The starting design is a 119-residue nanobody that sits against a largely helical surface of an archaeal 5'-deoxynucleotidase, touching it with all three CDR loops. No experiments inform this account: structures and binding outcomes alike are computational predictions.

Target sequence: MDLDAAMDRIKHLNRAGWVLAGHDAPESVAAHSWGMAVRCLQHCPEDLDLATVLSMALVHDLAEAVVGDITPHDGVDKAEKHAQERAAMASIAPQWLDLWDLYEAGDSPEAVFVKRMDSLDMAAQAVAYEAQGLIDGAPFVASAERRLAGTQWSTDS

Starting nanobody: EVQLVESGGGVVQPGGSLRLSCAASGSTFRILIMYWYRQAAGIERELIATILSSGEAEYVDSVKGRFTISRDNSENTMYLQMNSLRAEDTGLYYCAALYISIYTPRDYWGQGTLVTVSS

Residues are numbered sequentially along each chain, without an antibody scheme. The binder's Leu32 and Ile33 (CDR1) and Leu52 (CDR2) gather around target Glu145, which binder Ser53 holds by backbone and side-chain hydrogen bonds. Ile33 also reaches target Leu148 and Ala149, binder Arg30 lies against target Val127, and binder Glu56 forms a salt bridge with target Arg146. In CDR3, Leu98 meets target Leu148, Ile100 covers target Ala123, Ala124 and Val127, and Tyr103 rests on target His43 and Met117, with a backbone hydrogen bond to the histidine. Each step mutates the best design so far, called the parent.

Carrying L32D/I100L, the binder is predicted to bind far worse than the parent. No reliable pose emerges. Aspartate puts a negative charge where Leu32 lay against target Glu145, so repulsion is plausible, although its effect cannot be separated from that of the milder CDR3 mutation.

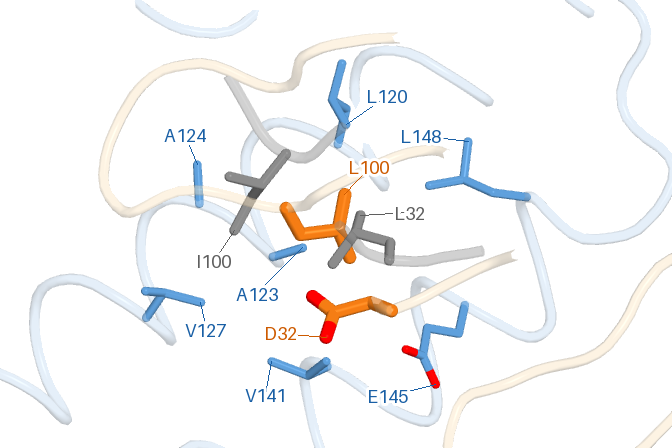
L32D/I100L near target Glu145, Ala123, Ala124 and Val127, with old side chains in gray, new ones in orange and target residues in blue. Only one of the repeated predictions is pictured each time, with dashes for its possible hydrogen bonds; the text follows the consensus of the predictions, so the two can differ.

After S53T/S101L, the modelled interface is far less stable. The binder's placement becomes uncertain. Threonine retains a hydroxyl, but its added methyl may disturb the hydrogen bonds to target Glu145, while leucine adds bulk where Ser101 only grazed target His43.

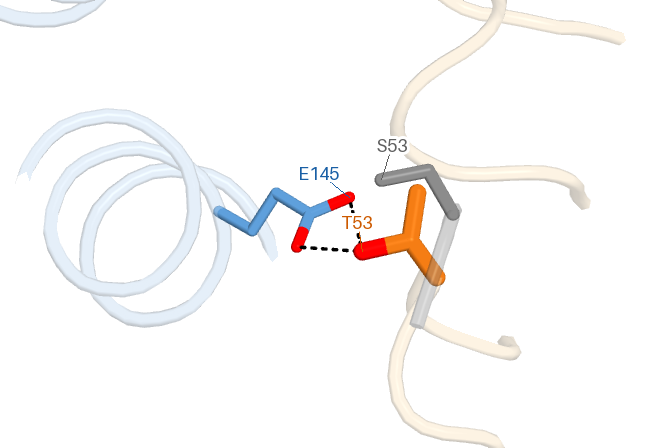
S53T beside target Glu145.

Bearing L32R/L52N, the binder is expected to bind much less strongly. Both leucines lay against target Glu145, and their polar replacements yield no convincing pose. A positive charge near the glutamate apparently cannot compensate for the nonpolar surface removed here.

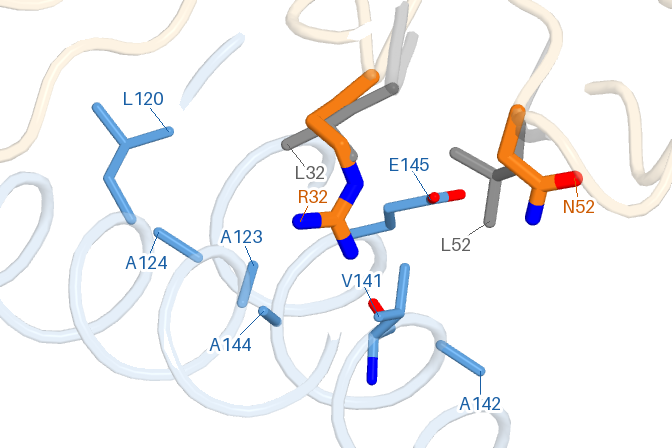
L32R/L52N, laid onto the parent's pose, near target Val141, Ala142 and Glu145.

The I31R/S53T mutant looks, by computation, like a large step backward. Its position on the target is unresolved. Ile31 had no steady contact to lose, and the recurrence of S53T casts suspicion on the hydrogen bonds to target Glu145, though arginine could also alter CDR1.

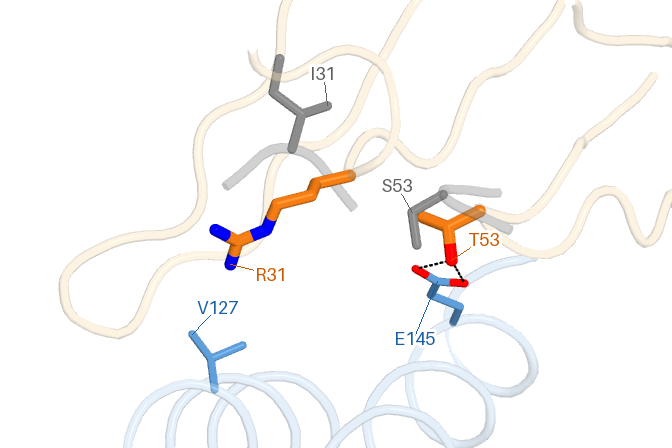
I31R/S53T with target Val127 and Glu145.

If S101N/T104G is engineered into the binder, the target is predicted to find it a far looser partner. The contacts do not explain the loss of a defined pose, since Ser101 only brushed target His43 and Thr104 had no steady partner. Glycine may make CDR3 too flexible.

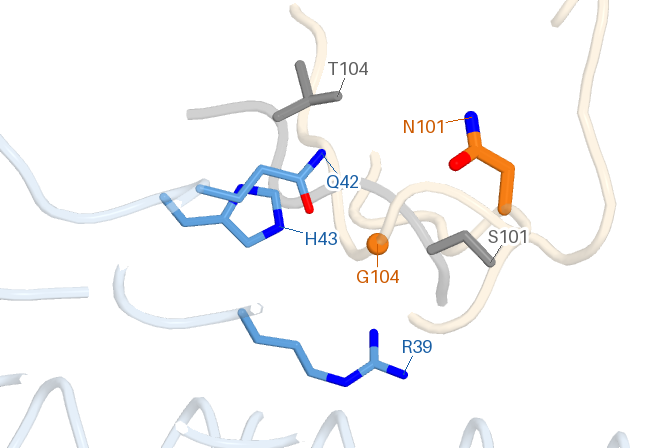
S101N/T104G, laid onto the parent's pose, near target Arg39, Gln42 and His43.

The S53N/Y103R variant is expected to lose much of its affinity. It cannot be placed with confidence. Two anchors change together, the serine bonded to target Glu145 and the aromatic ring against target His43 and Met117, and either loss could be responsible.

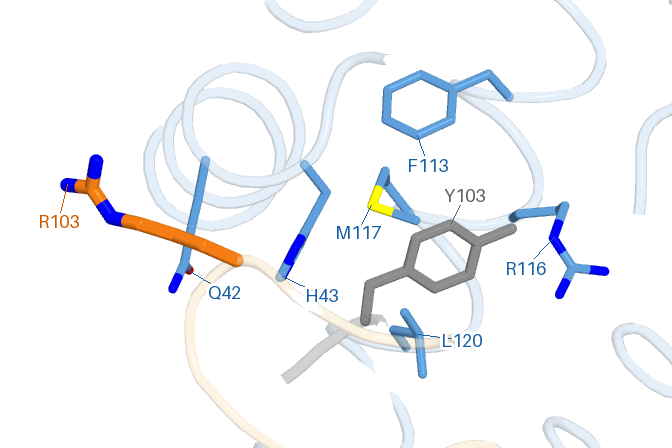
Y103R, laid onto the parent's pose, near target His43, Arg116 and Met117.

Carrying L98Y/R106E, the binder is computed to bind far worse than the parent. No dependable pose is found. Tyrosine may be too large for the place Leu98 occupied against target Leu148, while the second mutation reverses a charge that only skimmed target Gln152.

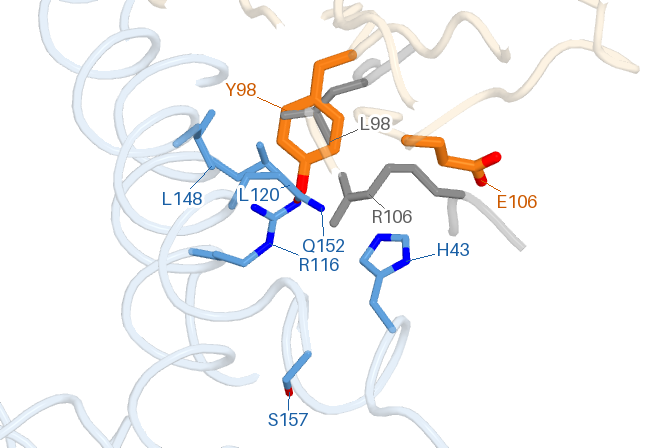
L98Y/R106E near target Leu148, Gln152 and Ser157.

The interface after S54N/E58F is predicted to be more stable, and this variant becomes the parent. Ser54 lightly touched target Glu145, whereas Asn54 also brushes Ala142 and Arg146. Binder Glu56 now packs against Arg146, its salt-bridge partner. Position 58 has no steady contact before or after. A better-seated CDR2 is a reasonable inference, but neither mutation can be credited alone.

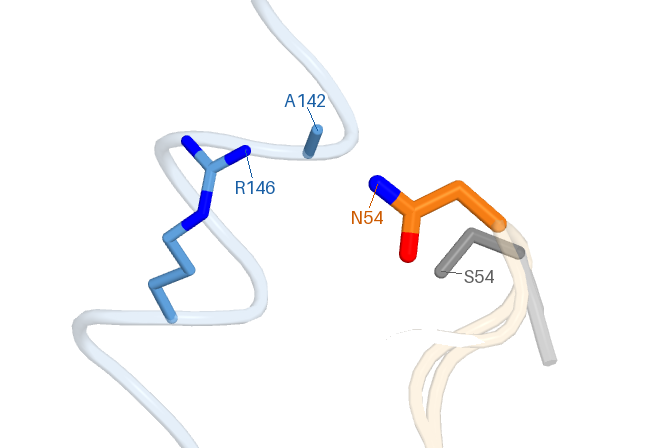
S54N beside target Ala142 and Arg146.

Bearing L32R/I33V, the binder is modelled as binding much less strongly than its new parent. The pose is indeterminate. Arginine again replaces a leucine beside target Glu145, and valine shortens the side chain that spanned target Glu145, Leu148 and Ala149, so both may erode CDR1 packing.

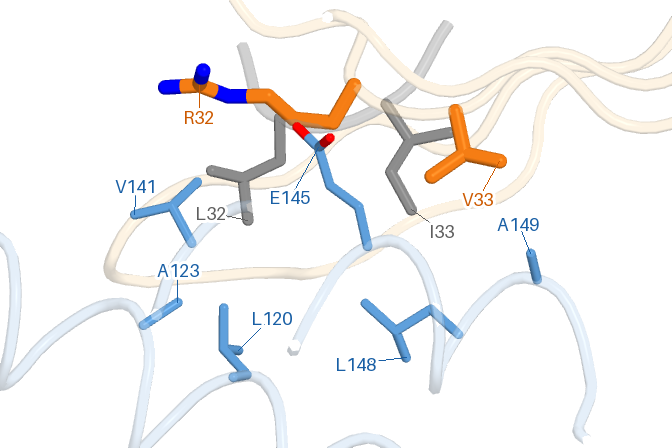
L32R/I33V near target Glu145, Leu148 and Ala149.

The I33L/P105V mutant looks like a setback in the predictions. In a shifted pose, Leu33 keeps target Glu145 and Leu148 and adds a backbone hydrogen bond to the former, but loses Ala149. Val105 reaches target Leu120, where proline had no steady contact. Binder Arg30 gains a salt bridge to target Glu130, and binder Leu47 and Ile102 meet target Gln152 and Ala128, respectively. Binder Leu98, however, leaves Leu148, suggesting that the original packing is worth more than these additions.

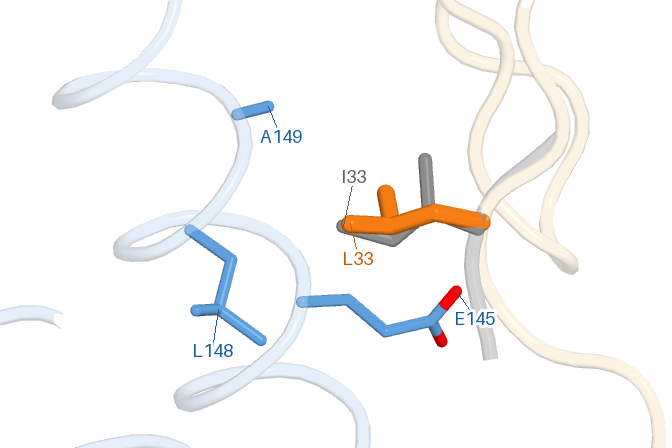
I33L against target Glu145, Leu148 and Ala149.

With L52H/Y103L built in, the binder is expected to be a far looser partner. It has no well-defined placement. Histidine brings a polar ring where Leu52 lay along target Glu145 and Arg146, and leucine removes the aromatic surface against target His43; either could unsettle the interface.

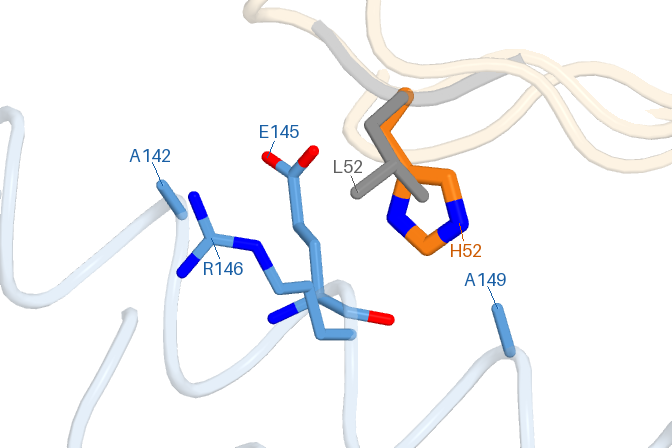
L52H, laid onto the parent's pose, near target Glu145 and Arg146.

The L52R/Y103H variant is predicted to suffer a large loss of affinity. The same contacts are at stake, and the pose is again uncertain. Arg52 may be repelled by target Arg146, and histidine may be too small or polar to replace tyrosine against target His43.

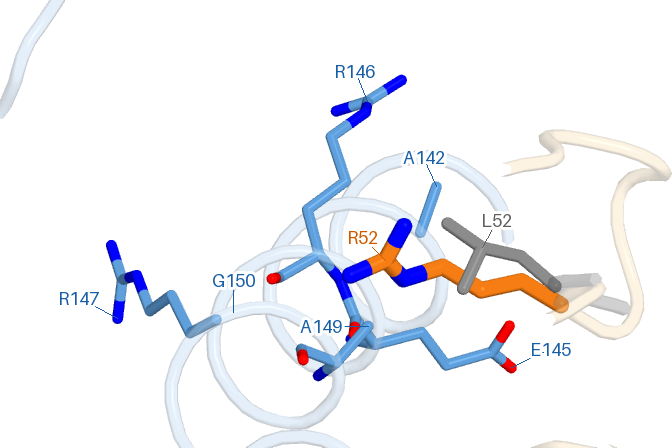
L52R, laid onto the parent's pose, near target Glu145, Arg146 and Ala149.

Carrying L52I/I100L, the binder is predicted to bind better than the parent, and both mutations are carried forward. Ile52 keeps target Glu145 but gives up Arg146. Leu100 covers target Ala123, Ala124 and Val127, where the parent's isoleucine reached only the latter two. Leucine, which branches farther from the backbone, may better fit these small nonpolar residues, though its contribution is not isolated. Its acceptance here also points to L32D as the likelier cause of the first step's decline.

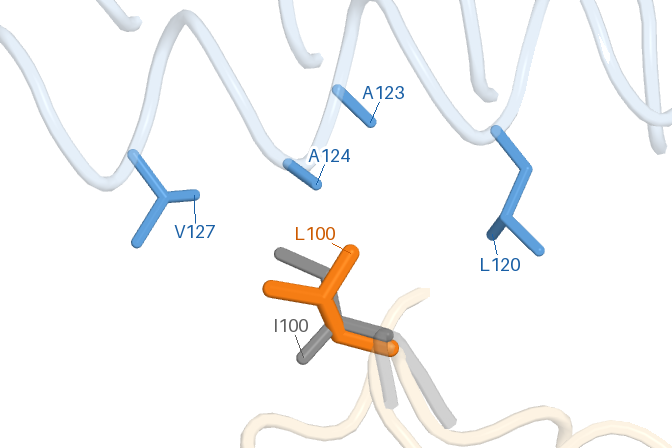
I100L against target Leu120, Ala123, Ala124 and Val127.

After L100D/D107L, the computed interface is far less stable. No credible pose remains. Asp107 had no steady contact, so the simplest interpretation is that a carboxylate at position 100 is costly to bury against target Ala123, Ala124 and Val127.

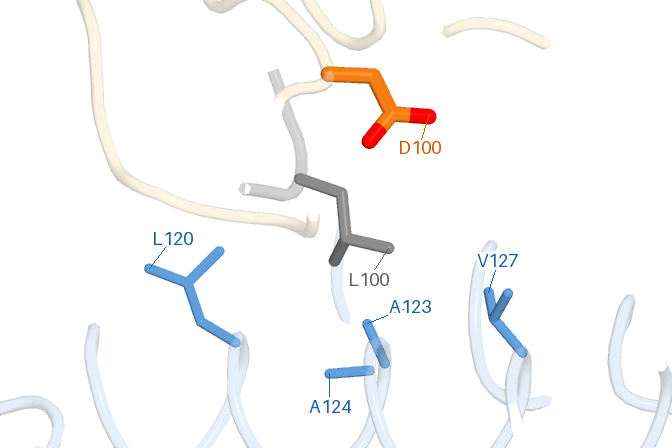
L100D near target Ala123, Ala124 and Val127.

Bearing R30G/L100I, the binder is expected to bind much less strongly. The pose shifts and both positions lose target Val127, with Ile100 settling on target Leu120, Ala123 and Ala124. Binder Ile31 gains target Val141 and Glu145, and binder Pro105 gains Leu120, but binder Leu32, Ile33 and Leu98 lose target Glu145, Ala149 and Leu148, respectively. Contact with Val127 may therefore help keep the loops aligned.

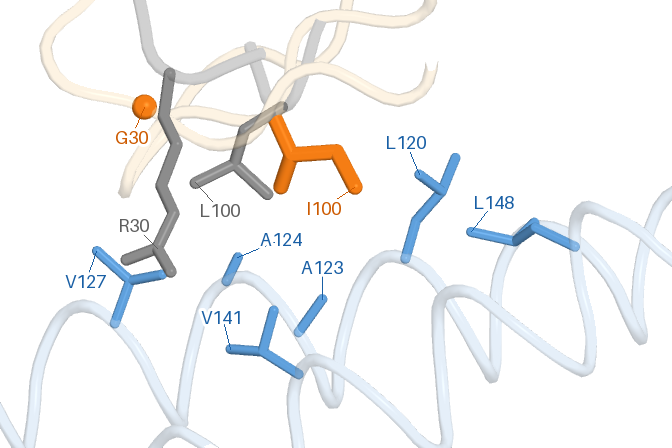
R30G/L100I near target Leu120, Ala123, Ala124 and Val127.

The I33M/P105R mutant looks, as modelled, like a major step backward. Met33 keeps the isoleucine's contacts and adds a backbone hydrogen bond to target Glu145, while Arg105 lies on target Leu120 where proline had grazed Trp153. Yet the binder moves: its Val60 gains Trp153, its Leu98 leaves target Leu148, and its Tyr103 loses target His43 and a hydrogen bond to target Arg116. Displacement of CDR3 probably outweighs the gains.

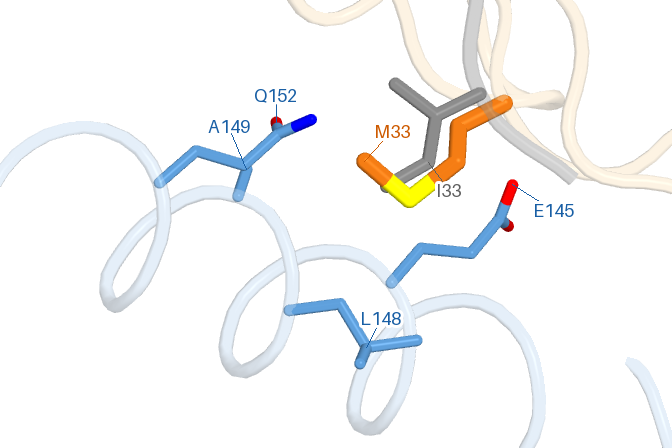
I33M near target Glu145, Leu148 and Ala149.

If L32Y/L98F is introduced, the target is predicted to find the binder a far looser partner. Tyr32 scarcely reaches target Glu145, against which leucine packed, and Phe98 keeps target Leu148 but loses Trp153. As the pose changes, binder Pro105 meets target His43, binder Arg30 and Leu100 both leave target Val127, and Leu100 also leaves target Ala124. The larger rings may lever the binder off that patch.

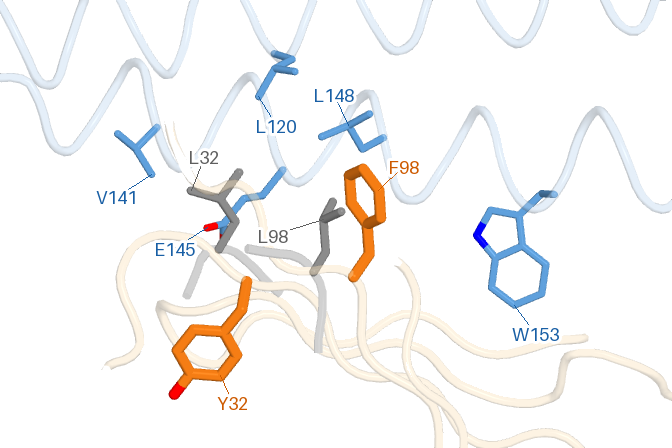
L32Y/L98F near target Glu145, Leu148 and Trp153.

The best design overall carries L52I/S54N/E58F/I100L. It is predicted to bind far better than the starting nanobody, although confidence in its modelled interface is only moderate.

Final nanobody: EVQLVESGGGVVQPGGSLRLSCAASGSTFRILIMYWYRQAAGIERELIATIISNGEAFYVDSVKGRFTISRDNSENTMYLQMNSLRAEDTGLYYCAALYLSIYTPRDYWGQGTLVTVSS

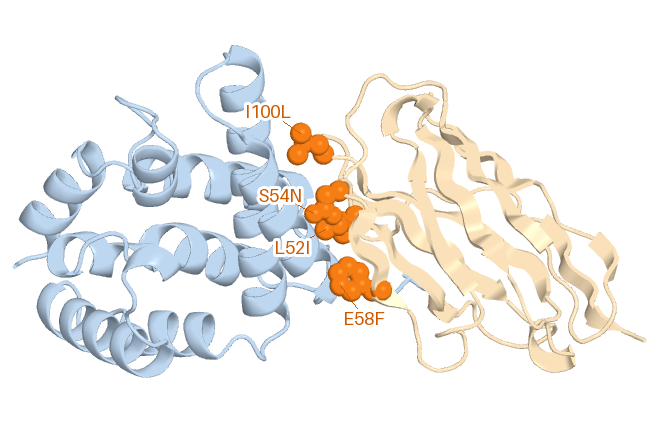
The final complex, with the target in pale blue, the binder in pale orange and side chains that differ from the start as orange spheres.

The predictions favor a binder that presents medium-sized aliphatic side chains to this target's helices: Leu32 and Ile52 against target Glu145, Ile33 across target Glu145, Leu148 and Ala149, Leu98 against target Leu148 and Trp153, and Leu100 over target Ala123, Ala124 and Val127. Binder Arg30 adds to the packing on Val127. Polar binder residues complete the interface, with Ser53 hydrogen-bonded to Glu145, Glu56 paired with target Arg146, and Arg106 bonded to the backbone of target Ser157. Binder Tyr103 serves both roles, packing against target His43, Met117 and Leu120 while bonding to Arg116. The binder's Asn54 and Phe58 are favored as a pair despite little direct contact.

Because mutations come in pairs, the cautions for individual positions remain inferences. The predictions disfavor variants with charge at binder positions 32, 52 or 100, polar residues at 52, aromatic bulk at 32 or 98, or replacements for Ile33, Ser53 or Tyr103. They also disfavor new contacts gained by shifting the pose, particularly when Leu98 leaves target Leu148 or the binder lets go of target Val127.